Tuning an antibody Fv against a STAS domain protein

The surface this antibody covers on its target, a STAS domain protein from Enterobacteriaceae, is mostly helical. Leucines, alanines, a tryptophan and a tyrosine offer nonpolar packing, while neighbouring loops present polar and charged side chains. All structures and binding effects described here are computed, not measured.

Target sequence: MTPQLTWTREADTLVLAGELDQDVLAPLWDARVEAMNGVTRIDLSQISRVDTGGLALLAHLVNQAKKQGNAVSLSGVNDKVYALAQLYNLPEDVLPRM

Starting Fv: VH: EVQLVESGGGLVQPGGSLRLSCAASGFLFEFAQMHWVRQAPGKGLEWVARIFPYFGDTRYADSVKGRFTISADTSKNTAYLQMNSLRAEDTAVYYCARSDGFDSDYGLFLGYWGQGTLVTVSS VL: DIQMTQSPSSLSASVGDRVTITCRASQDLYKFDRYRLAWYQQKPGKAPKLLIYWADSLQSGVPSRFSGSGSGTDFTLTISSLQPEDFATYYCQQSYDGPWTFGQGTKVEIK

Predicted structure:
């Protein structure tokens, strides 16, 4: 099975599904400006895996929104994602809690 | 589709310097972790250094700290290893590699490797 | 640093033989629900190739005759029926914490 990453928009929430895996990030990366337009929440509840590349992409999307004056929070994040972030000593504003 | 191509190896005298390059394609370079691994003639593999370009995070083997610097140019999708104060024991084939990870761990196993470039440190 | 010790350093075997290579770490490699141990195959003049990750997970495209097992500090790579293309040197590597060290290698030679 080839890893997949898909996204949909539900009001001000960007809902991600599949895998946040370094090998499938490019479509979301290419679409990042349009995908994040007006977004205040990224929902990860349908994400089955996050690797270090996926973590970096999430951090980038949050920072991109912050630079545009928007507050973005994450929902549906499991403990492994936060543990991975702690290993890189990432500040809270990289993975803001709900 | 992932490709890693090393270059920059050659013959150098002890105390000299070389810069190795690893040109990468087929993935989002700045979101991957890139490694250098070396292998002395007739010997085993030795991990040398790693960079995570997005965060600028680097790590080195004790044997090369202070002498080698790993860096990345994300505009060129290229990782570098600057090797200074070279010693005879640095003679090796130098591989670049990308770590691979399939779920929410560190993914620190090396799934993709270049062909290697030979560095010979000899008078 | 975590030290990785392989055994044996070399072995001779015939096509069809079952081959077992061991790897011992200087500490427990369990982290985030996985043993952080990988196995690589290297043929002369070629780059290493990943075979097994997380101690027992088979990399895509690797034949099913390769398997990994173990826990704690002790790990094993098994080739159930050795094939001509399996004569190579095998390395373990811990991915628990940097520096991410390799074992010294095990050479599998034709008998």
């Amino acid at each position: 099975m080839t890893p997949q990453l898909t996204w949909t928009r539900e009001a001000d929430t960007l809902v991600l599904a599949g895998e946040l895996d370094q090998d499938v990030l490019a479509p979301l990366w290419d679409a990042r400006v349009e995908a994040m337009n007006g977004v205040t929440r990224i929902d990860l509840s349908q994400i089955s895996r996050v690797d270090t590349g996926g973590l970096a992409l999430l951090a980038h999307l949050v920072n991109q929104a912050k630079k545009q004056g928007n507050a973005v929070s994450l929902s549906g994040v499991n403990d492994k994602v936060y543990a991975l972030a702690q290993l890189y000593n990432l500040p809270e504003d990289v993975l803001p809690r709900m | 589709e992932v490709q890693l191509v090393e270059s920059g190896g050659g013959l150098v005298q002890p105390g000299g310097s070389l810069r190795l390059s690893c040109a990468a394609s087929g993935f989002l370079f700045e979101f991957a972790q890139m490694h250098w691994v070396r292998q002395a003639p007739g010997k085993g593999l030795e991990w040398v250094a790693r960079i995570f370009p997005y965060f600028g995070d680097t790590r080195y083997a004790d044997s090369v700290k202070g002498r080698f610097t790993i860096s990345a140019d994300t505009s060129k999708n290229t990782a570098y290893l600057q090797m200074n104060s070279l010693r005879a024991e640095d003679t090796a084939v130098y591989y670049c590699a990308r770590s691979d990870g399939f779920d929410s761990d560190y993914g620190l196993f090396l799934g993709y490797w270049g062909q290697g470039t030979l560095v010979t440190v000899s008078s | 640093d975590i030290q990785m010790t392989q055994s044996p350093s070399s072995l001779s075997a015939s096509v069809g033989d079952r081959v077992t290579i061991t790897c011992r770490a200087s500490q427990d490699l369990y982290k985030f629900d996985r043993y952080r141990l990988a196995w690589y195959q290297q043929k002369p003049g070629k780059a290493p190739k990943l075979l097994i990750y997380w101690a027992d997970s088979l990399q895509s495209g690797v034949p099913s005759r390769f398997s990994g097992s173990g826990s704690g500090t002790d790990f094993t790579l098994t080739i159930s029926s050795l094939q001509p293309e399996d004569f190579a040197t095998y390395y373990c590597q811990q991915s628990y914490d940097g520096p991410w060290t390799f074992g010294q290698g095990t050479k599998v030679e034709i008998k």

Residues are numbered sequentially along each chain, and those of the binder are marked VH or VL. At the start, VH L28 and F31 lie against target W29, while VH F52, Y54 and F55 surround target A56. VH Q33 hydrogen-bonds to target T52 and Y88, and VH R98 forms a salt bridge with target D23. Each trial mutates the baseline, the best design so far, and is compared with it.

1. After VH R98P/Y106F, the interface is predicted to be far less stable. In the baseline, VH R98 rests on target Q22 and pairs with target D23, while VH Y106 lies against target L87. The variant has no reliable pose. Proline removes a charge and constrains the backbone, probably a greater disturbance than losing a tyrosine hydroxyl, but the two effects cannot be separated. The baseline stays.

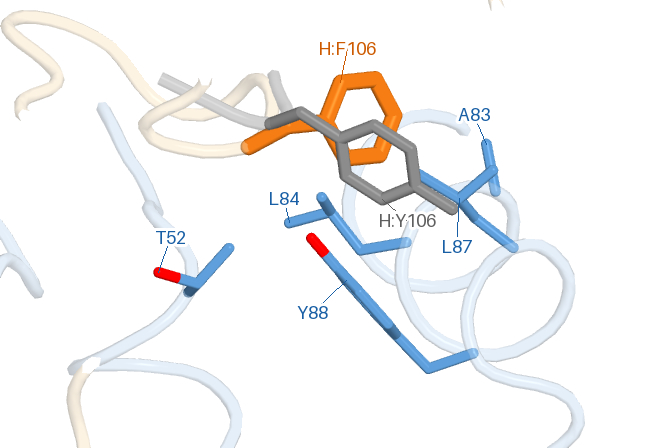
VH Y106F near target L84, L87 and Y88, with the old side chain in gray, the new one in orange and target residues in blue. Throughout, dashed lines are the polar contacts of just the one model drawn; the text follows the consensus of the predictions, so the two can differ.

2. With VH F31L/Y106Q, the binder is predicted to bind more tightly. VH L31 meets target W29, A56 and L57 as the phenylalanine did, and VH Q106 still touches target L87. Elsewhere, VH E30 gains packing against target W29, and VH Y54 gains a hydrogen bond to target H60. Leucine may fit this nonpolar patch more comfortably, although neither mutation can be credited alone. Both enter the baseline.

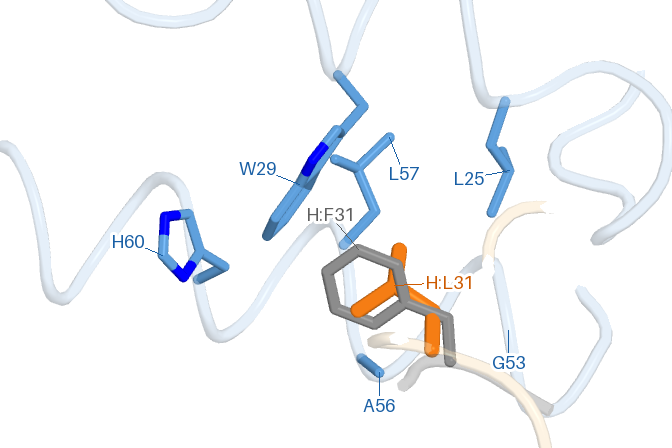
VH F31L among target L25, W29, A56 and L57.

3. The VH R98Y/G101I variant's predicted affinity drops sharply. Tyrosine cannot reproduce the salt bridge from VH R98 to target D23. VH G101 only grazes the target around Q22, D51 and T52, where a branched, nonpolar isoleucine may be awkward. Both explanations are inferences, since the variant cannot be placed with confidence. Neither mutation is kept.

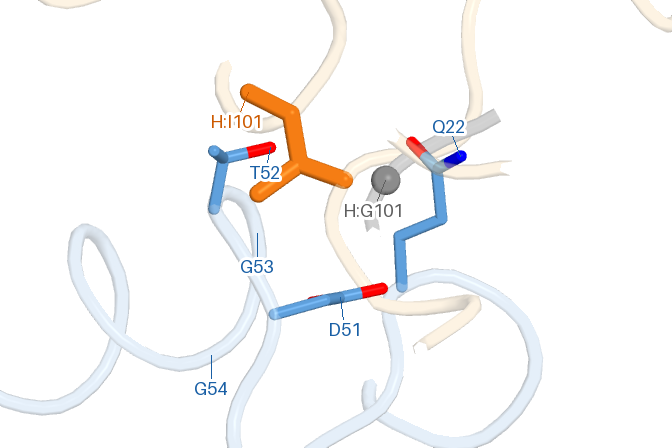
VH G101I, with the variant laid onto the baseline pose, near target Q22, D51 and T52.

4. VH F52L/Y54E leaves the modelled interface much less stable. The baseline's VH F52 contacts target T52, A56 and Y88, while VH Y54 covers target A56 and H60 and hydrogen-bonds to the latter. No dependable pose emerges for the variant. Removing two rings and putting a carboxylate beside a largely nonpolar surface plausibly undermines this cluster. The baseline is unchanged.

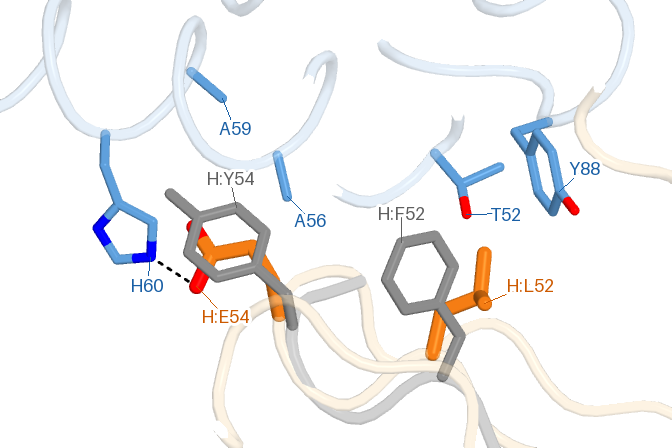
VH F52L/Y54E beside target T52, A56, H60 and Y88.

5. Carrying VH Q33E/D103S, the binder is expected to bind more loosely. VH E33 loses the glutamine's hydrogen bonds to target T52 and Y88. Glutamate has a similar shape, but it cannot donate a hydrogen bond when charged and is costly to bury. VH S103 also gives up the aspartate's packing against target R49, merely brushing target D51 and L84. Either loss could matter, and the pair is dropped.

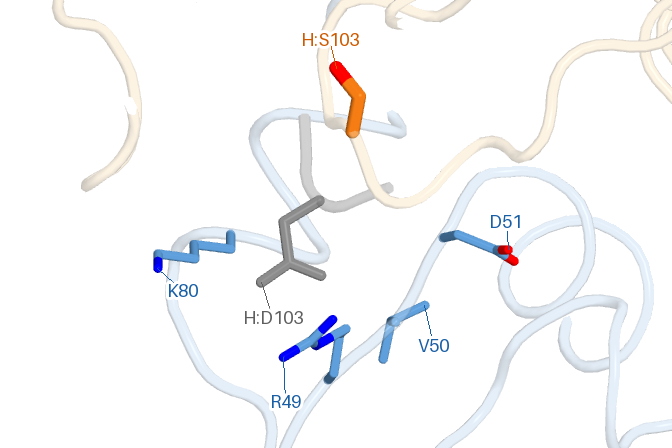
VH D103S near target R49, V50, D51 and K80.

6. The VH G107I variant's computed affinity is about the same. The glycine skims target T52, and the isoleucine finds no lasting contact, although VH S104 gains a hydrogen bond to the backbone of target V50. Added hydrophobic bulk presumably offers little unless it meets the target. The baseline keeps its glycine.

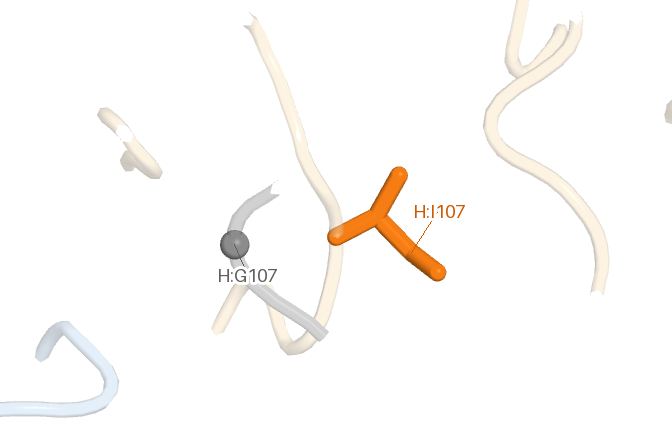
VH G107I, with the old binder laid onto the new pose and no target residue close enough to draw.

7. After VH A32I, the interface is predicted to be more stable. Alanine scarcely reaches target Q22, whereas isoleucine packs against it. Even a polar residue such as glutamine has methylene groups that a nonpolar neighbour can cover. That gain apparently outweighs two losses: the packing of VH R98 against target Q22, and the hydrogen bond from VH Y54 to the backbone of target H60. VH A32I joins the baseline.

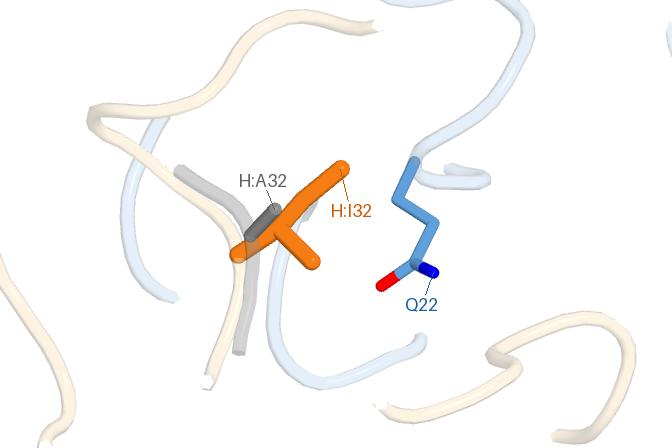
VH A32I beside target Q22.

8. With VH Y54S/F55V, predicted binding is far looser. Both baseline rings lie over target A56 and A59. VH Y54 also contacts and hydrogen-bonds to target H60, and VH F55 reaches target L90. Serine and valine are probably too short to cover that surface, though there is no trustworthy pose to confirm it. Both rings stay.

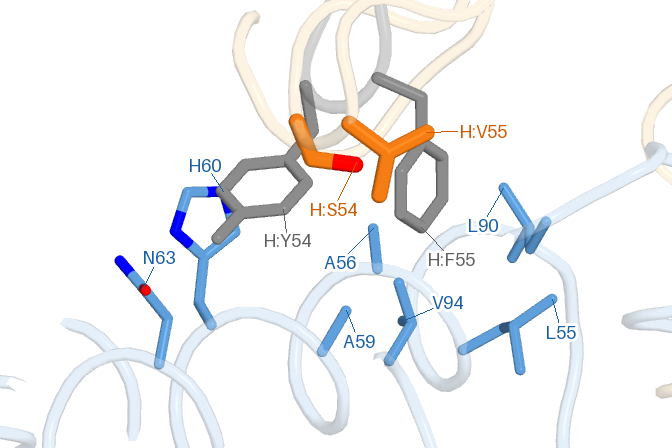
VH Y54S/F55V near target A56, A59, H60 and L90.

9. The VH G111E variant's predicted affinity falls steeply. VH G111 has no persistent contact with the target, and the variant has no reliable pose, so contacts do not explain the result. Glycine may allow a conformation of the third VH binding loop that glutamate disrupts. The mutation is discarded.

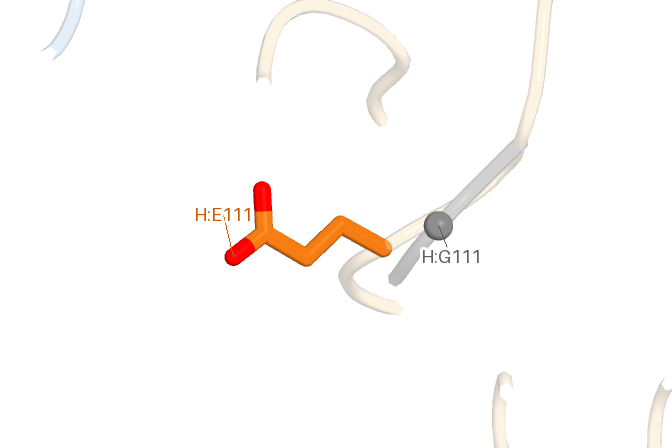
VH G111E, with no target residue near enough to be drawn.

10. VH R59T makes the computed interface less stable. The arginine only brushes target L87 and N89, and threonine makes no consistent contact. So faint an interaction explains little, although arginine's reach or charge may help indirectly. The baseline retains VH R59.

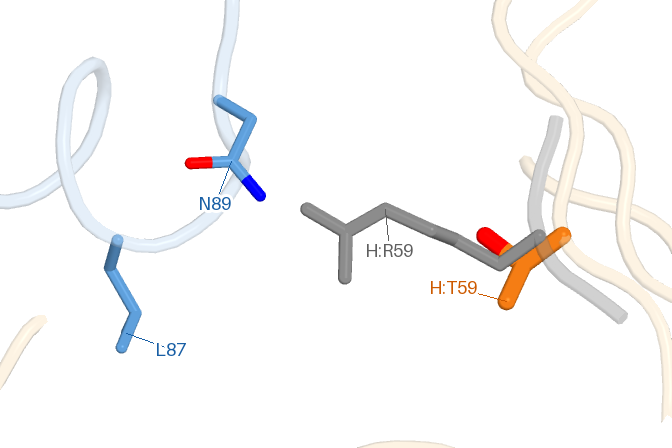
VH R59T near target L87 and N89.

11. With VH L31R, the binder is expected to bind much more loosely. The leucine sits against target W29, A56 and L57, while the arginine variant cannot be confidently placed. This patch accommodates both phenylalanine and leucine, which suggests that it needs a nonpolar partner and penalizes a buried charge. VH L31 stays.

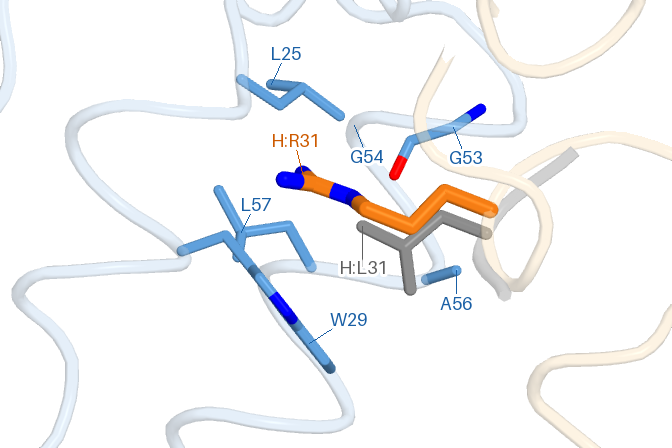
VH L31R, with the variant laid onto the baseline pose, among target W29, A56 and L57.

12. The VH I32Q variant's modelled affinity decreases greatly. Glutamine keeps the packing against target Q22 and even adds a hydrogen bond to it. However, VH R98 loses its salt bridge with target D23, and the VH S99 backbone loses its hydrogen bond to target Q22. The new bond seems to come at the expense of a more valuable network, so the baseline stands.

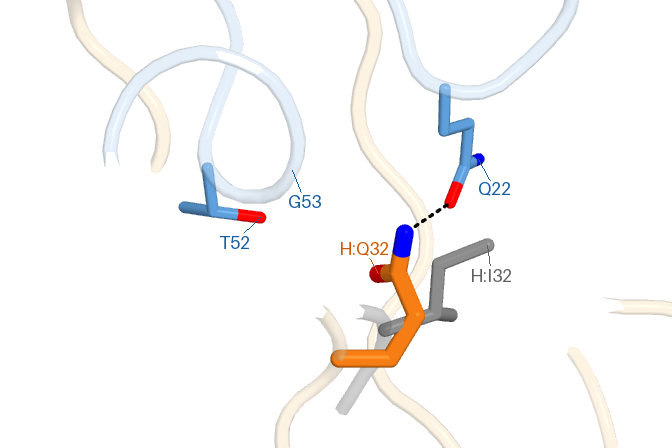
VH I32Q near target Q22, T52 and G53.

13. After VH E30Y/Q106Y, the interface is predicted to be about as stable as before. VH Y30 leans on target W29 as the glutamate did. VH Y106 preserves both the packing against target L87 and a hydrogen bond from its own backbone to target Y88. Elsewhere, VH Y54 shifts its hydrogen bond to the backbone of target H60, and VH Q33 loses packing against target Y88. The larger rings appear to add little, and neither is carried forward.

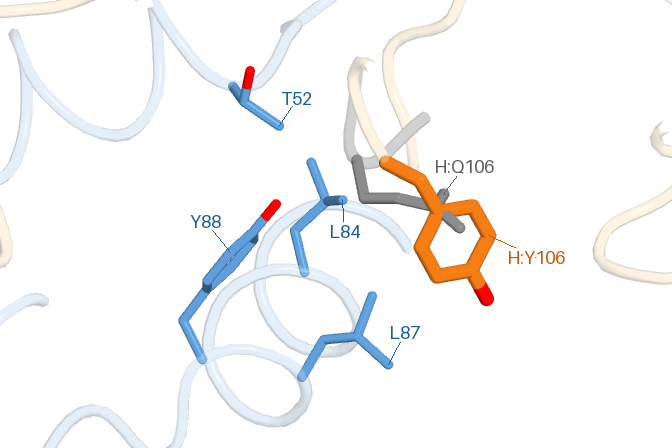
VH Q106Y beside target L84, L87 and Y88.

14. Carrying VH G101Q/L108Y, the binder is predicted to bind more tightly. Where glycine made only glancing contact, VH Q101 packs against target D51 and T52 and hydrogen-bonds to the latter's backbone. VH Y108 hydrogen-bonds to target Y88, whereas leucine had no stable contact. VH D57 now touches target Y88 too, and VH D100 hydrogen-bonds to target Q22. In exchange, VH Q106 loses its backbone bond to target Y88, and VL F32 its packing against target L87. Both new side chains plausibly help by reaching polar partners, though their shares are unknown. Both enter the baseline.

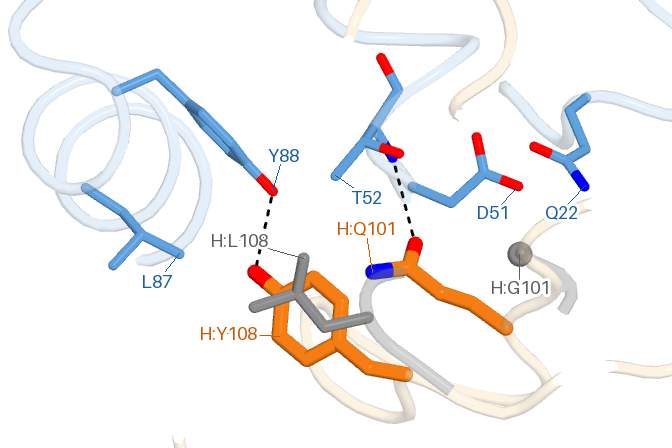
VH G101Q/L108Y near target Q22, D51, T52 and Y88.

15. The VH D100K variant's computed affinity is much lower. Lysine loses the aspartate's hydrogen bond to target Q22 and hardly engages target Q22 or D23. VH Q101 also loses its bond to the backbone of target T52. A positive charge near target D23 might look attractive, but the short hydrogen-bond acceptor seems to suit the local geometry better. The baseline keeps VH D100.

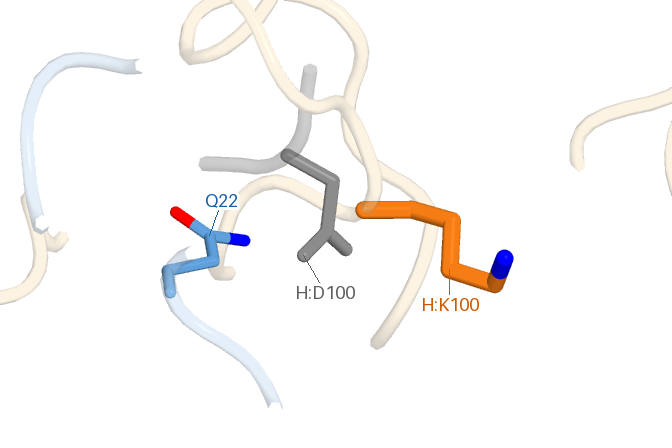
VH D100K beside target Q22.

The best design overall is that of trial 14. It carries VH F31L/A32I/G101Q/Y106Q/L108Y with VL unchanged, has a confidently modelled interface, and is predicted to bind far better than the starting Fv.

Final Fv: VH: EVQLVESGGGLVQPGGSLRLSCAASGFLFELIQMHWVRQAPGKGLEWVARIFPYFGDTRYADSVKGRFTISADTSKNTAYLQMNSLRAEDTAVYYCARSDQFDSDQGYFLGYWGQGTLVTVSS VL: DIQMTQSPSSLSASVGDRVTITCRASQDLYKFDRYRLAWYQQKPGKAPKLLIYWADSLQSGVPSRFSGSGSGTDFTLTISSLQPEDFATYYCQQSYDGPWTFGQGTKVEIK

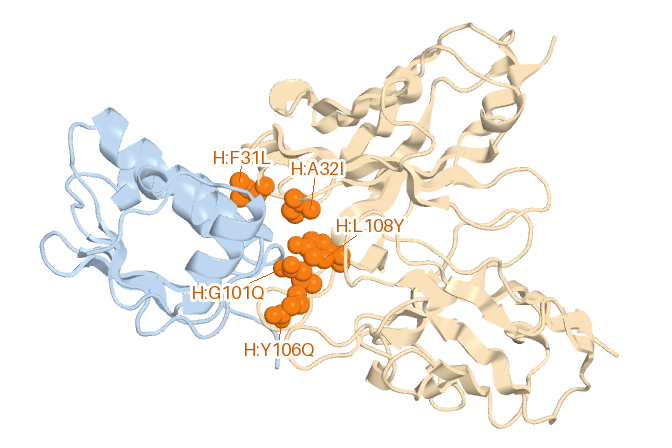
The whole final complex, with the target in pale blue, the binder in pale orange and side chains that differ from the start as orange spheres.

For this target, the predictions favor an interface carried by VH. The helical surface takes nonpolar partners: VH L28 and L31 against target W29, and aromatic rings at VH 52, 54 and 55 around target A56, although those rings are tested only in pairs. Beside target Q22 and D23, the favored arrangement combines nonpolar packing from VH I32, a salt bridge from VH R98, and hydrogen bonds from VH D100 and the VH S99 backbone. Target T52 and Y88 suit neutral hydrogen-bonding side chains with enough reach, namely VH Q33, Q101 and Y108. VH 30, 106 and 107 appear more tolerant.

The predictions argue against putting a positive charge at VH 31 or 100, shrinking the aromatic cluster, or trading the network around target Q22 and D23 for a new hydrogen bond. They also favor keeping VH R59 and G111, even though neither makes much contact with the target.